Interviewer: How does a nanobody grip a site that mixes exposed strand backbone, greasy side chains and charges? The protein is a PepSY domain-containing protein from Pseudomonadota.

The target: MALAAVWAAASGLAGFLSLQTANAATPATRNCTMDAIKQSICIYEAILADVDKNYPMRGGGGIGRIVQNSTTSYSIYILQEEREDVRKYTVQVDPKGKVTILSVTEETITH

The starting nanobody, numbered sequentially along its chain: QVQLVESGGGLVQAGGSLTLSCVASGRPISTYGMGWFRQAPGKEREFVAAINAGVGVTNYADSVKGRFTISRDDAKNTVYLQMNSLKPEETAVYYCAANDRGYIVTRRRDYDYWGQGTQVTVSS

Predicted structure:
Amino acid sequence: MALAAVWAAASGLAGFLSLQTANAATPATRNCTMDAIKQSICIYEAILADVDKNYPMRGGGGIGRIVQNSTTSYSIYILQEEREDVRKYTVQVDPKGKVTILSVTEETITH
Amino acid sequence: QVQLVESGGGLVQAGGSLTLSCVASGRPISTYGMGWFRQAPGKEREFVAAINAGVGVTNYADSVKGRFTISRDDAKNTVYLQMNSLKPEETAVYYCAANDRGYIVTRRRDYDYWGQGTQVTVSS
Repeated sequence: MALAAVWAAASGLAGFLSLQTANAATPATRNCTMDAIKQSICIYEAILADVDKNYPMRGGGGIGRIVQNSTTSYSIYILQEEREDVRKYTVQVDPKGKVTILSVTEETITH
Repeated sequence: QVQLVESGGGLVQAGGSLTLSCVASGRPISTYGMGWFRQAPGKEREFVAAINAGVGVTNYADSVKGRFTISRDDAKNTVYLQMNSLKPEETAVYYCAANDRGYIVTRRRDYDYWGQGTQVTVSS
């Protein structure tokens, strides 16, 4: 009854149990060590998720630029009225491709 | 909710050494990023040192680099600050702090839990 309808609508086709409740196809797991572009994408995803969660100010112009300082260091420039807040991230990528944020420092550049 | 209590402060001669301890209770610190701050009278509380959860990456204020060492013993739920070659300008109340994100942060506002502080006085 309800189960059959939900299953048919939700899964359209997909693998299961894990499964059936969220029977949208499971997003493919990104291999973060496959190549440099994939690794950069994984790093940006981790860093930007952290900005979204932990940078408190919601107004302003949003993220203006992202600067790679080195293979493990990235600066996120967040536009505010008459200033930029800069969050500098240091990350580690392990051999399995897991991205860990090691440190975050902040500074403000006034205009 | 984690509670932090500093100890080990006191009076020491310039050039001397002192070890501060910060004992945590209420929750294990194994997933917390830990830091030390200090505040001299009439000044803002300033960053001294931090250590991340896990691998033990550290960061130091430029003024103490090479003389101070932060460390942690998660089994004892304790964070340490070893202070060597102390200078009179390092006289301050020293505070232990924790953040639940586990990484190093250097701003006061990034720390969620604070101890009451311990006085360090460096005489010349």

Designer: It starts by relying on CDR3. Binder Y103 reaches from the target's strand to its helical D50 and N54, binder I104 pairs with the strand's backbone, and binder R109 forms a salt bridge with target E106. Every structure and binding outcome here is computed, not measured.

Interviewer: The first candidate changes the binder with N52H in CDR2 and R101N in CDR3. How does it fare?

Designer: It is superior by the score and becomes the template. Binder N52 only grazes target L102, whereas histidine packs against it and hydrogen-bonds to the target's I101 backbone. At binder 101, packing on target N54 becomes a hydrogen bond. Either change could help, although the R109 salt bridge is lost.

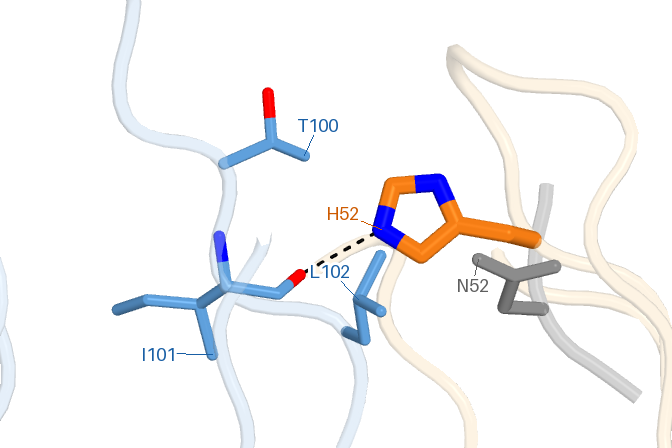
N52H beside target T100, I101 and L102, with the old side chain gray, the new orange and the target blue. Dashes in these pictures mark polar contacts in a single prediction; the text follows the consensus of the predictions, so the two can differ.

Interviewer: What about D100E in CDR3?

Designer: The score is essentially level, so the template stays. Neither acid makes a steady target contact.

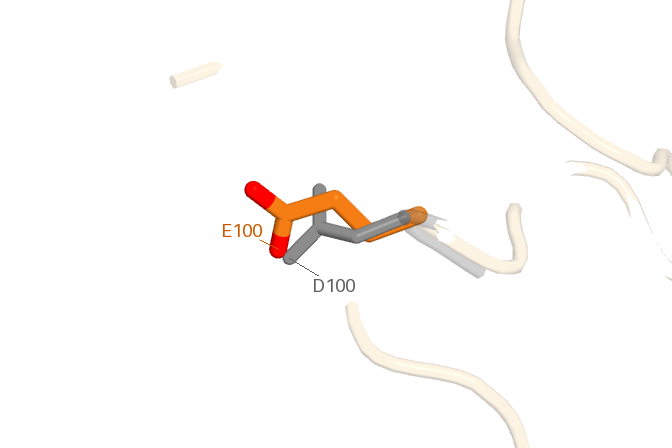
D100E, with no target residue close enough to draw.

Interviewer: And Y103D with I104V, also in CDR3?

Designer: They are predicted to diminish binding sharply, leaving no reliable pose. The template's tyrosine packs on target I101, L102 and V104, and a short, charged aspartate probably suits that greasy patch poorly. The valine may contribute too.

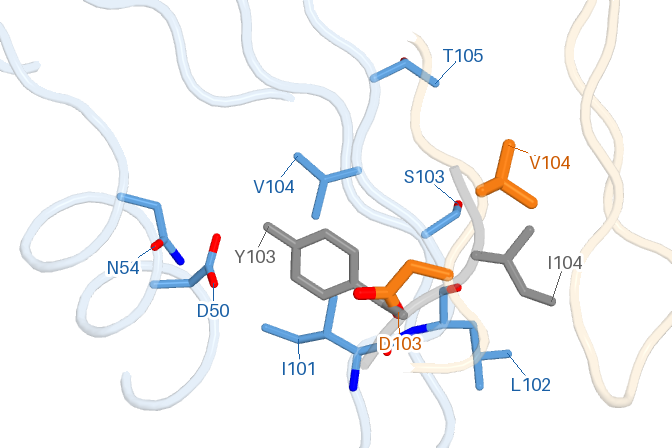
Y103D and I104V near target D50, N54 and I101 to T105.

Interviewer: Y103F with R107T?

Designer: Far inferior by the score, with no dependable placement. Phenylalanine keeps the ring but lacks the hydroxyl, while threonine replaces an arginine that hydrogen-bonds to the target's E106 backbone. I cannot separate their effects.

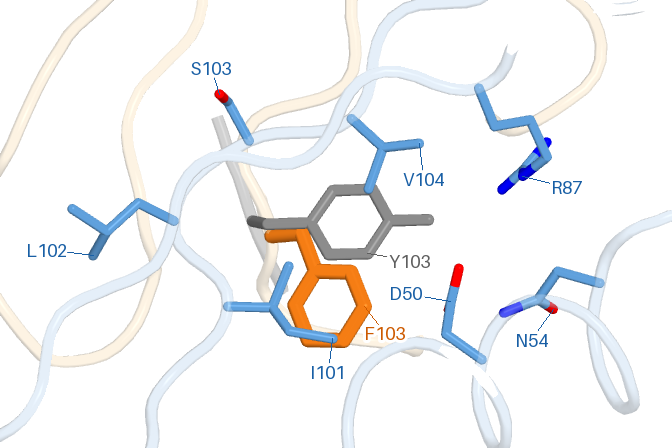
Y103F near target D50, N54, I101 and V104.

Interviewer: What does V55M in CDR2 do?

Designer: It is predicted to boost binding greatly, making a new template. Valine hardly reaches target Q92 and L102, while methionine packs on both and on T100. Its longer, flexible side chain seems to span the gap. Binder R107 also trades its backbone hydrogen bond for a salt bridge with target E106, and R109 regains its own.

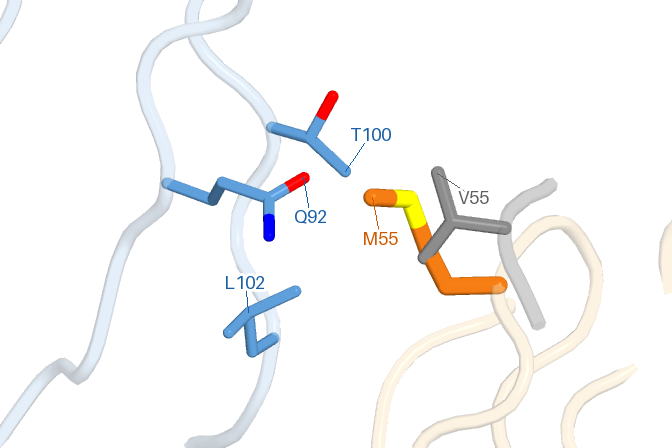
V55M beside target Q92, T100 and L102.

Interviewer: Suppose Y103 and I104 both become arginine, Y103R and I104R?

Designer: That candidate is far inferior by the score, and its position is unresolved. In the template, the tyrosine hydrogen-bonds to target D50 and N54, and the isoleucine packs on target S103. Two long cations probably fit this closely packed region badly.

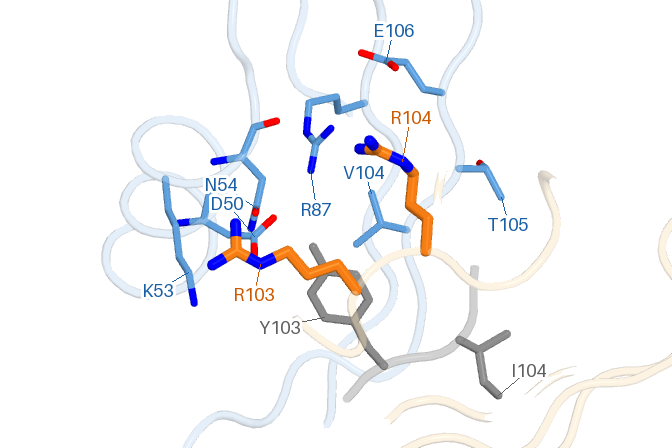
Y103R and I104R, laid onto the template's pose, near target D50, N54, R87 and V104.

Interviewer: How about Y103F with R109F?

Designer: Predicted binding diminishes steeply, and no convincing pose emerges. The pair removes the hydroxyl that reaches the target's helix and a charge that pairs with target E106. Either loss could matter.

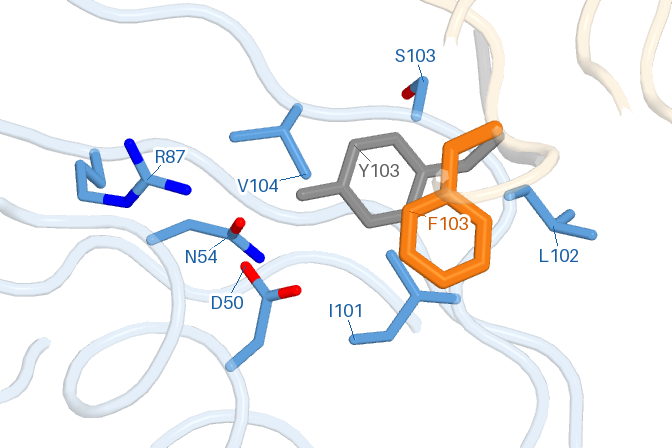
Y103F, laid onto the template's pose, near target D50, N54 and V104.

Interviewer: N101S with R107P?

Designer: Inferior by the score. Serine keeps the hydrogen bond to target N54, and proline packs on target T105 and E106 but cannot form arginine's salt bridge. Binder T106 gains strand contacts and R109 touches target Y55, yet binder M55 leaves target Q92 and Y103 loses its bond to N54. The gains apparently fail to cover the losses.

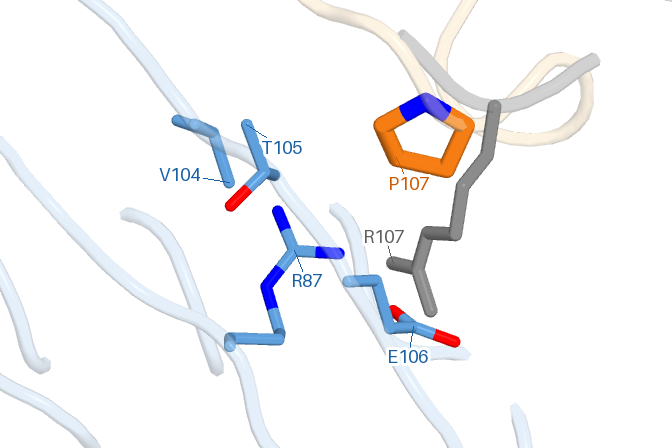
R107P, with the old binder laid onto the new pose, near target R87, T105 and E106.

Interviewer: What happens with Y103A and I104V?

Designer: The candidate is much inferior by the score and cannot be placed with confidence. Alanine offers neither tyrosine's broad packing surface nor its hydroxyl, and valine trims the neighboring side chain.

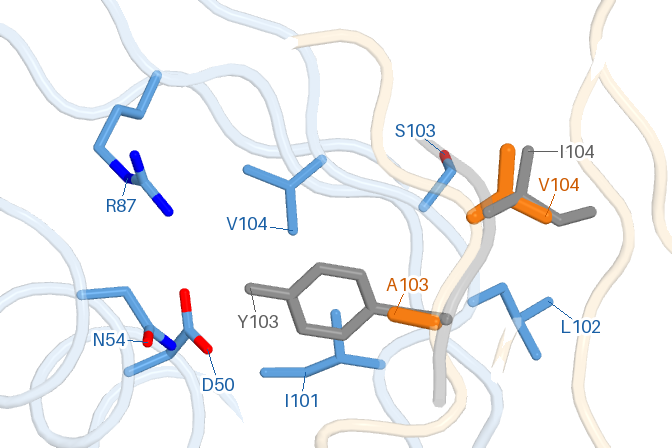
Y103A and I104V near target D50, N54 and I101 to V104.

Interviewer: And G33A in CDR1, together with D100E?

Designer: These are predicted to boost binding, and both enter the template. Neither position steadily touches the target before or after, so contacts do not explain it. D100E alone is neutral on an earlier template, which hints at alanine steadying its loop, but G33A is never tested alone.

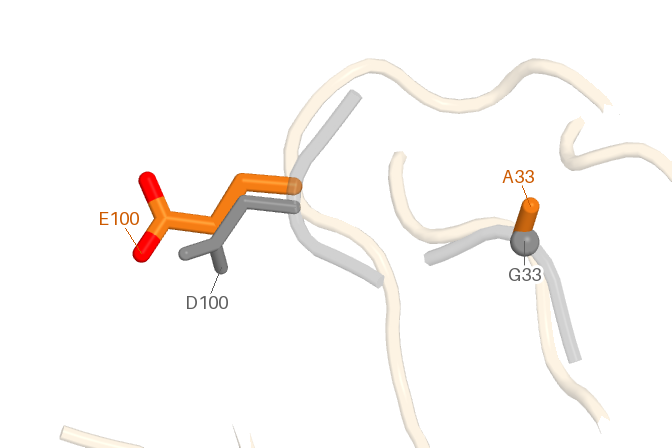
G33A and D100E, with no target residue close enough to draw.

Interviewer: Y103R by itself?

Designer: Greatly inferior by the score, with no trustworthy pose. Arginine could in principle pair with target D50, but it probably cannot reproduce the ring's packing on target I101, L102 and V104.

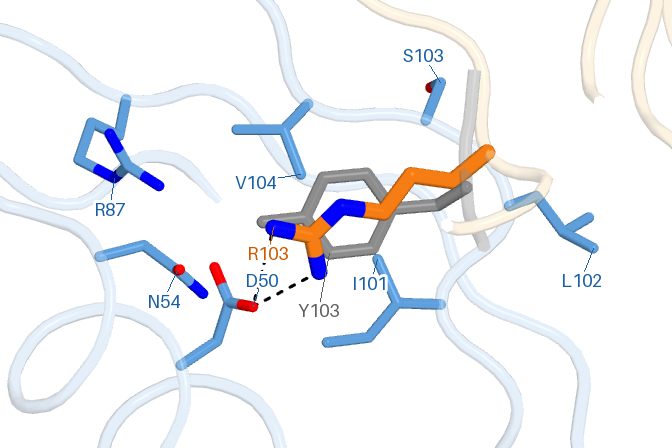
Y103R near target D50, N54, I101 and V104.

Interviewer: V57I in CDR2 with V105I in CDR3?

Designer: The pair is predicted to diminish binding. Glancing contacts become packing, binder 57 on target L102 and binder 105 on target V104. The contacts leave the decline unexplained, and more packing is evidently no guarantee.

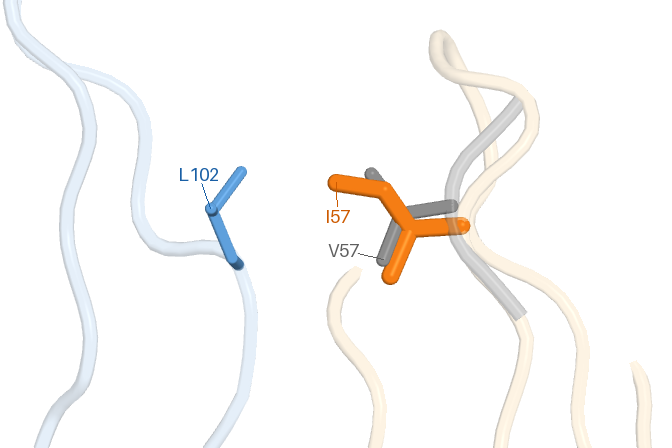
V57I beside target L102.

Interviewer: What about I104N?

Designer: Far inferior by the score, without a settled pose. Binder I104 makes backbone hydrogen bonds with target L102 and V104 and packs on S103. Asparagine has the same backbone atoms, so I infer that the side chain matters: isoleucine is nonpolar and favors an extended strand.

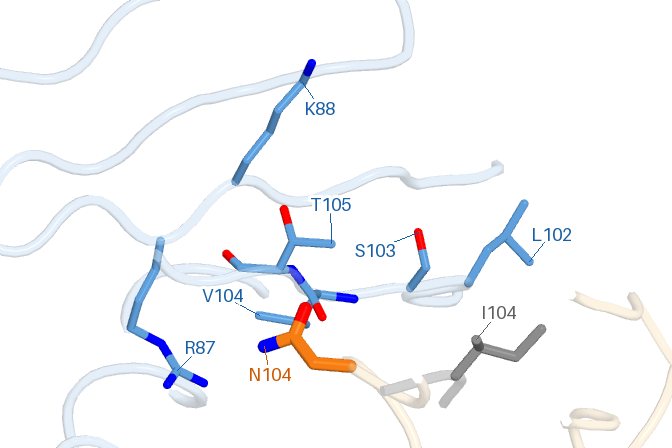
I104N, laid onto the template's pose, near target L102, S103 and V104.

Interviewer: And Y103G?

Designer: It is predicted to diminish binding severely, and the placement becomes uncertain. Glycine removes the whole side chain linking the target's helix and strand, and may loosen the loop.

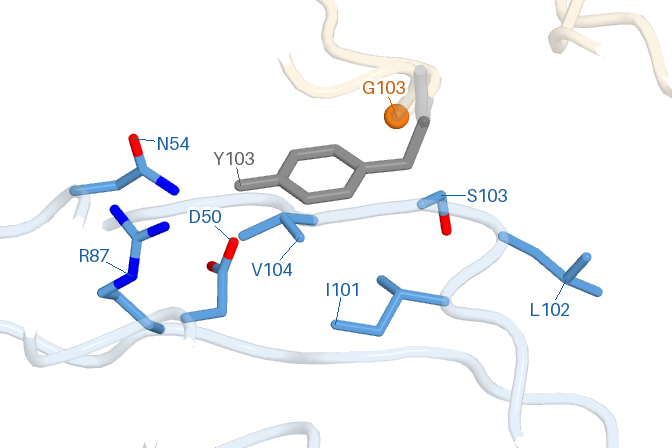
Y103G, laid onto the template's pose, near target D50, N54 and V104.

Interviewer: I104Q with R107Y?

Designer: By the score it is far inferior, with no credible pose. Glutamine puts a polar group at the strand pairing. Tyrosine removes a positive charge close to target R87, which might relieve repulsion, but also forfeits the salt bridge to target E106.

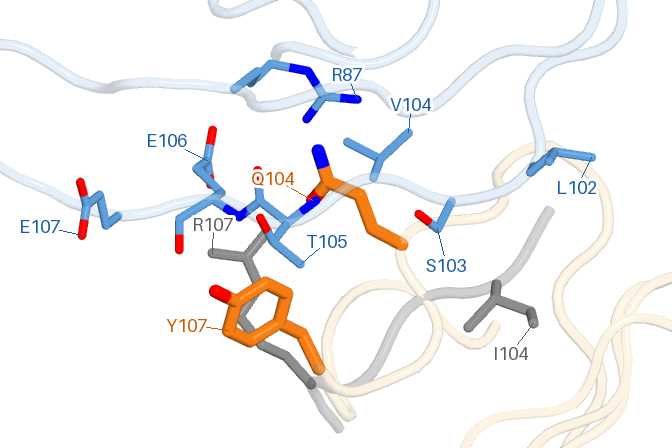
I104Q and R107Y, laid onto the template's pose, near target R87, S103 and E106.

Interviewer: N101S with Y103H?

Designer: Predicted binding diminishes greatly. Histidine still hydrogen-bonds to target D50 and packs on the strand, but loses the bond to N54 and the packing on D50. Binder N101 bonds to target K53 and N54, whereas serine only brushes N54. Together they seem to loosen the hold on the helix.

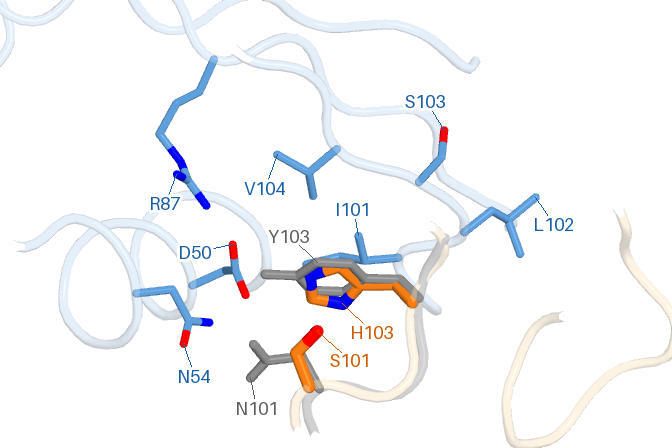
Y103H and N101S near target D50, N54, I101 and V104.

Interviewer: Y103W with I104H?

Designer: This is much inferior by the score, and no pose is well supported. Tryptophan may be too bulky for tyrosine's place between helix and strand, and histidine makes the strand-pairing residue polar.

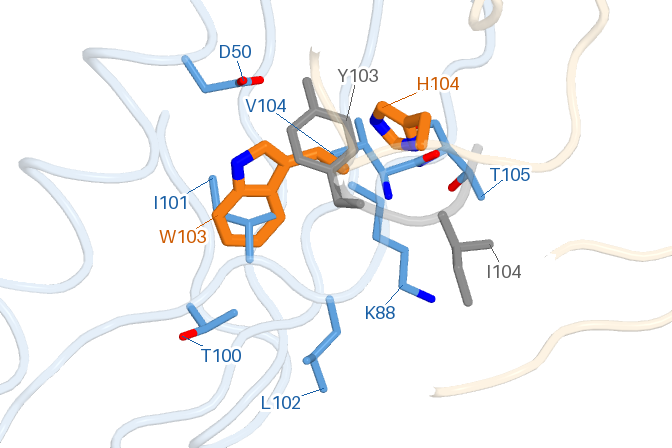
Y103W and I104H, laid onto the template's pose, near target D50, I101, L102 and V104.

Interviewer: Y103S with I104F?

Designer: They are predicted to diminish binding heavily, leaving the pose in doubt. Serine's hydroxyl probably falls short of the target's helix, and a ring at binder 104, where isoleucine packs on target S103, does not compensate.

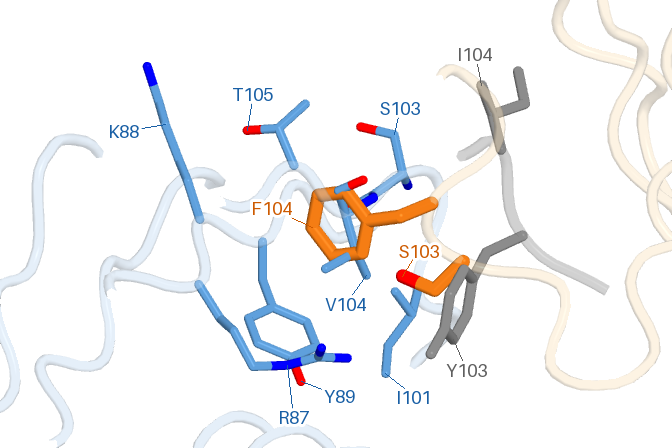
Y103S and I104F, laid onto the template's pose, near target R87, I101, S103 and V104.

Interviewer: Which design is best overall?

Designer: The template carrying G33A, N52H, V55M, D100E and R101N. It is far superior to the start by the score, though its predicted interface is only moderately confident.

Its sequence: QVQLVESGGGLVQAGGSLTLSCVASGRPISTYAMGWFRQAPGKEREFVAAIHAGMGVTNYADSVKGRFTISRDDAKNTVYLQMNSLKPEETAVYYCAANENGYIVTRRRDYDYWGQGTQVTVSS

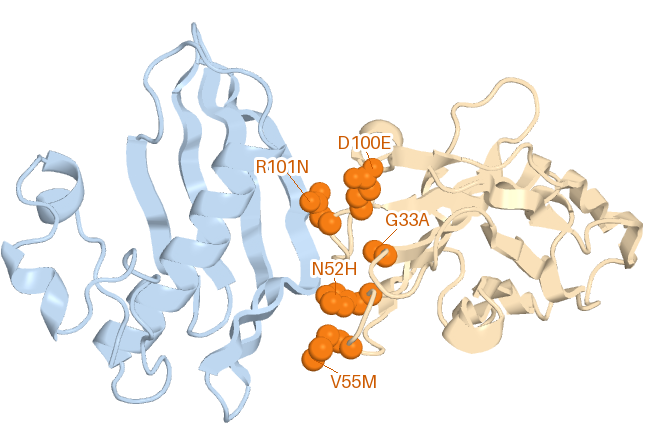
The final complex, with the target pale blue, the binder pale orange and changed side chains as orange spheres.

Interviewer: So what does this target want from a binder?

Designer: The predictions favor tyrosine at binder 103, with its ring on the target's strand and its hydroxyl toward D50 and N54, and isoleucine at binder 104 for strand pairing. They favor a long hydrophobic side chain at binder 55, covering target T100 and L102.

Less firmly, since these positions only change in pairs, they favor histidine at binder 52 against the strand, asparagine at 101 for target K53 and N54, and arginines at 107 and 109 for target E106. They argue against enlarging binder 57 and 105 together, and above all against replacing Y103 or I104: every candidate that does so is far inferior by the score.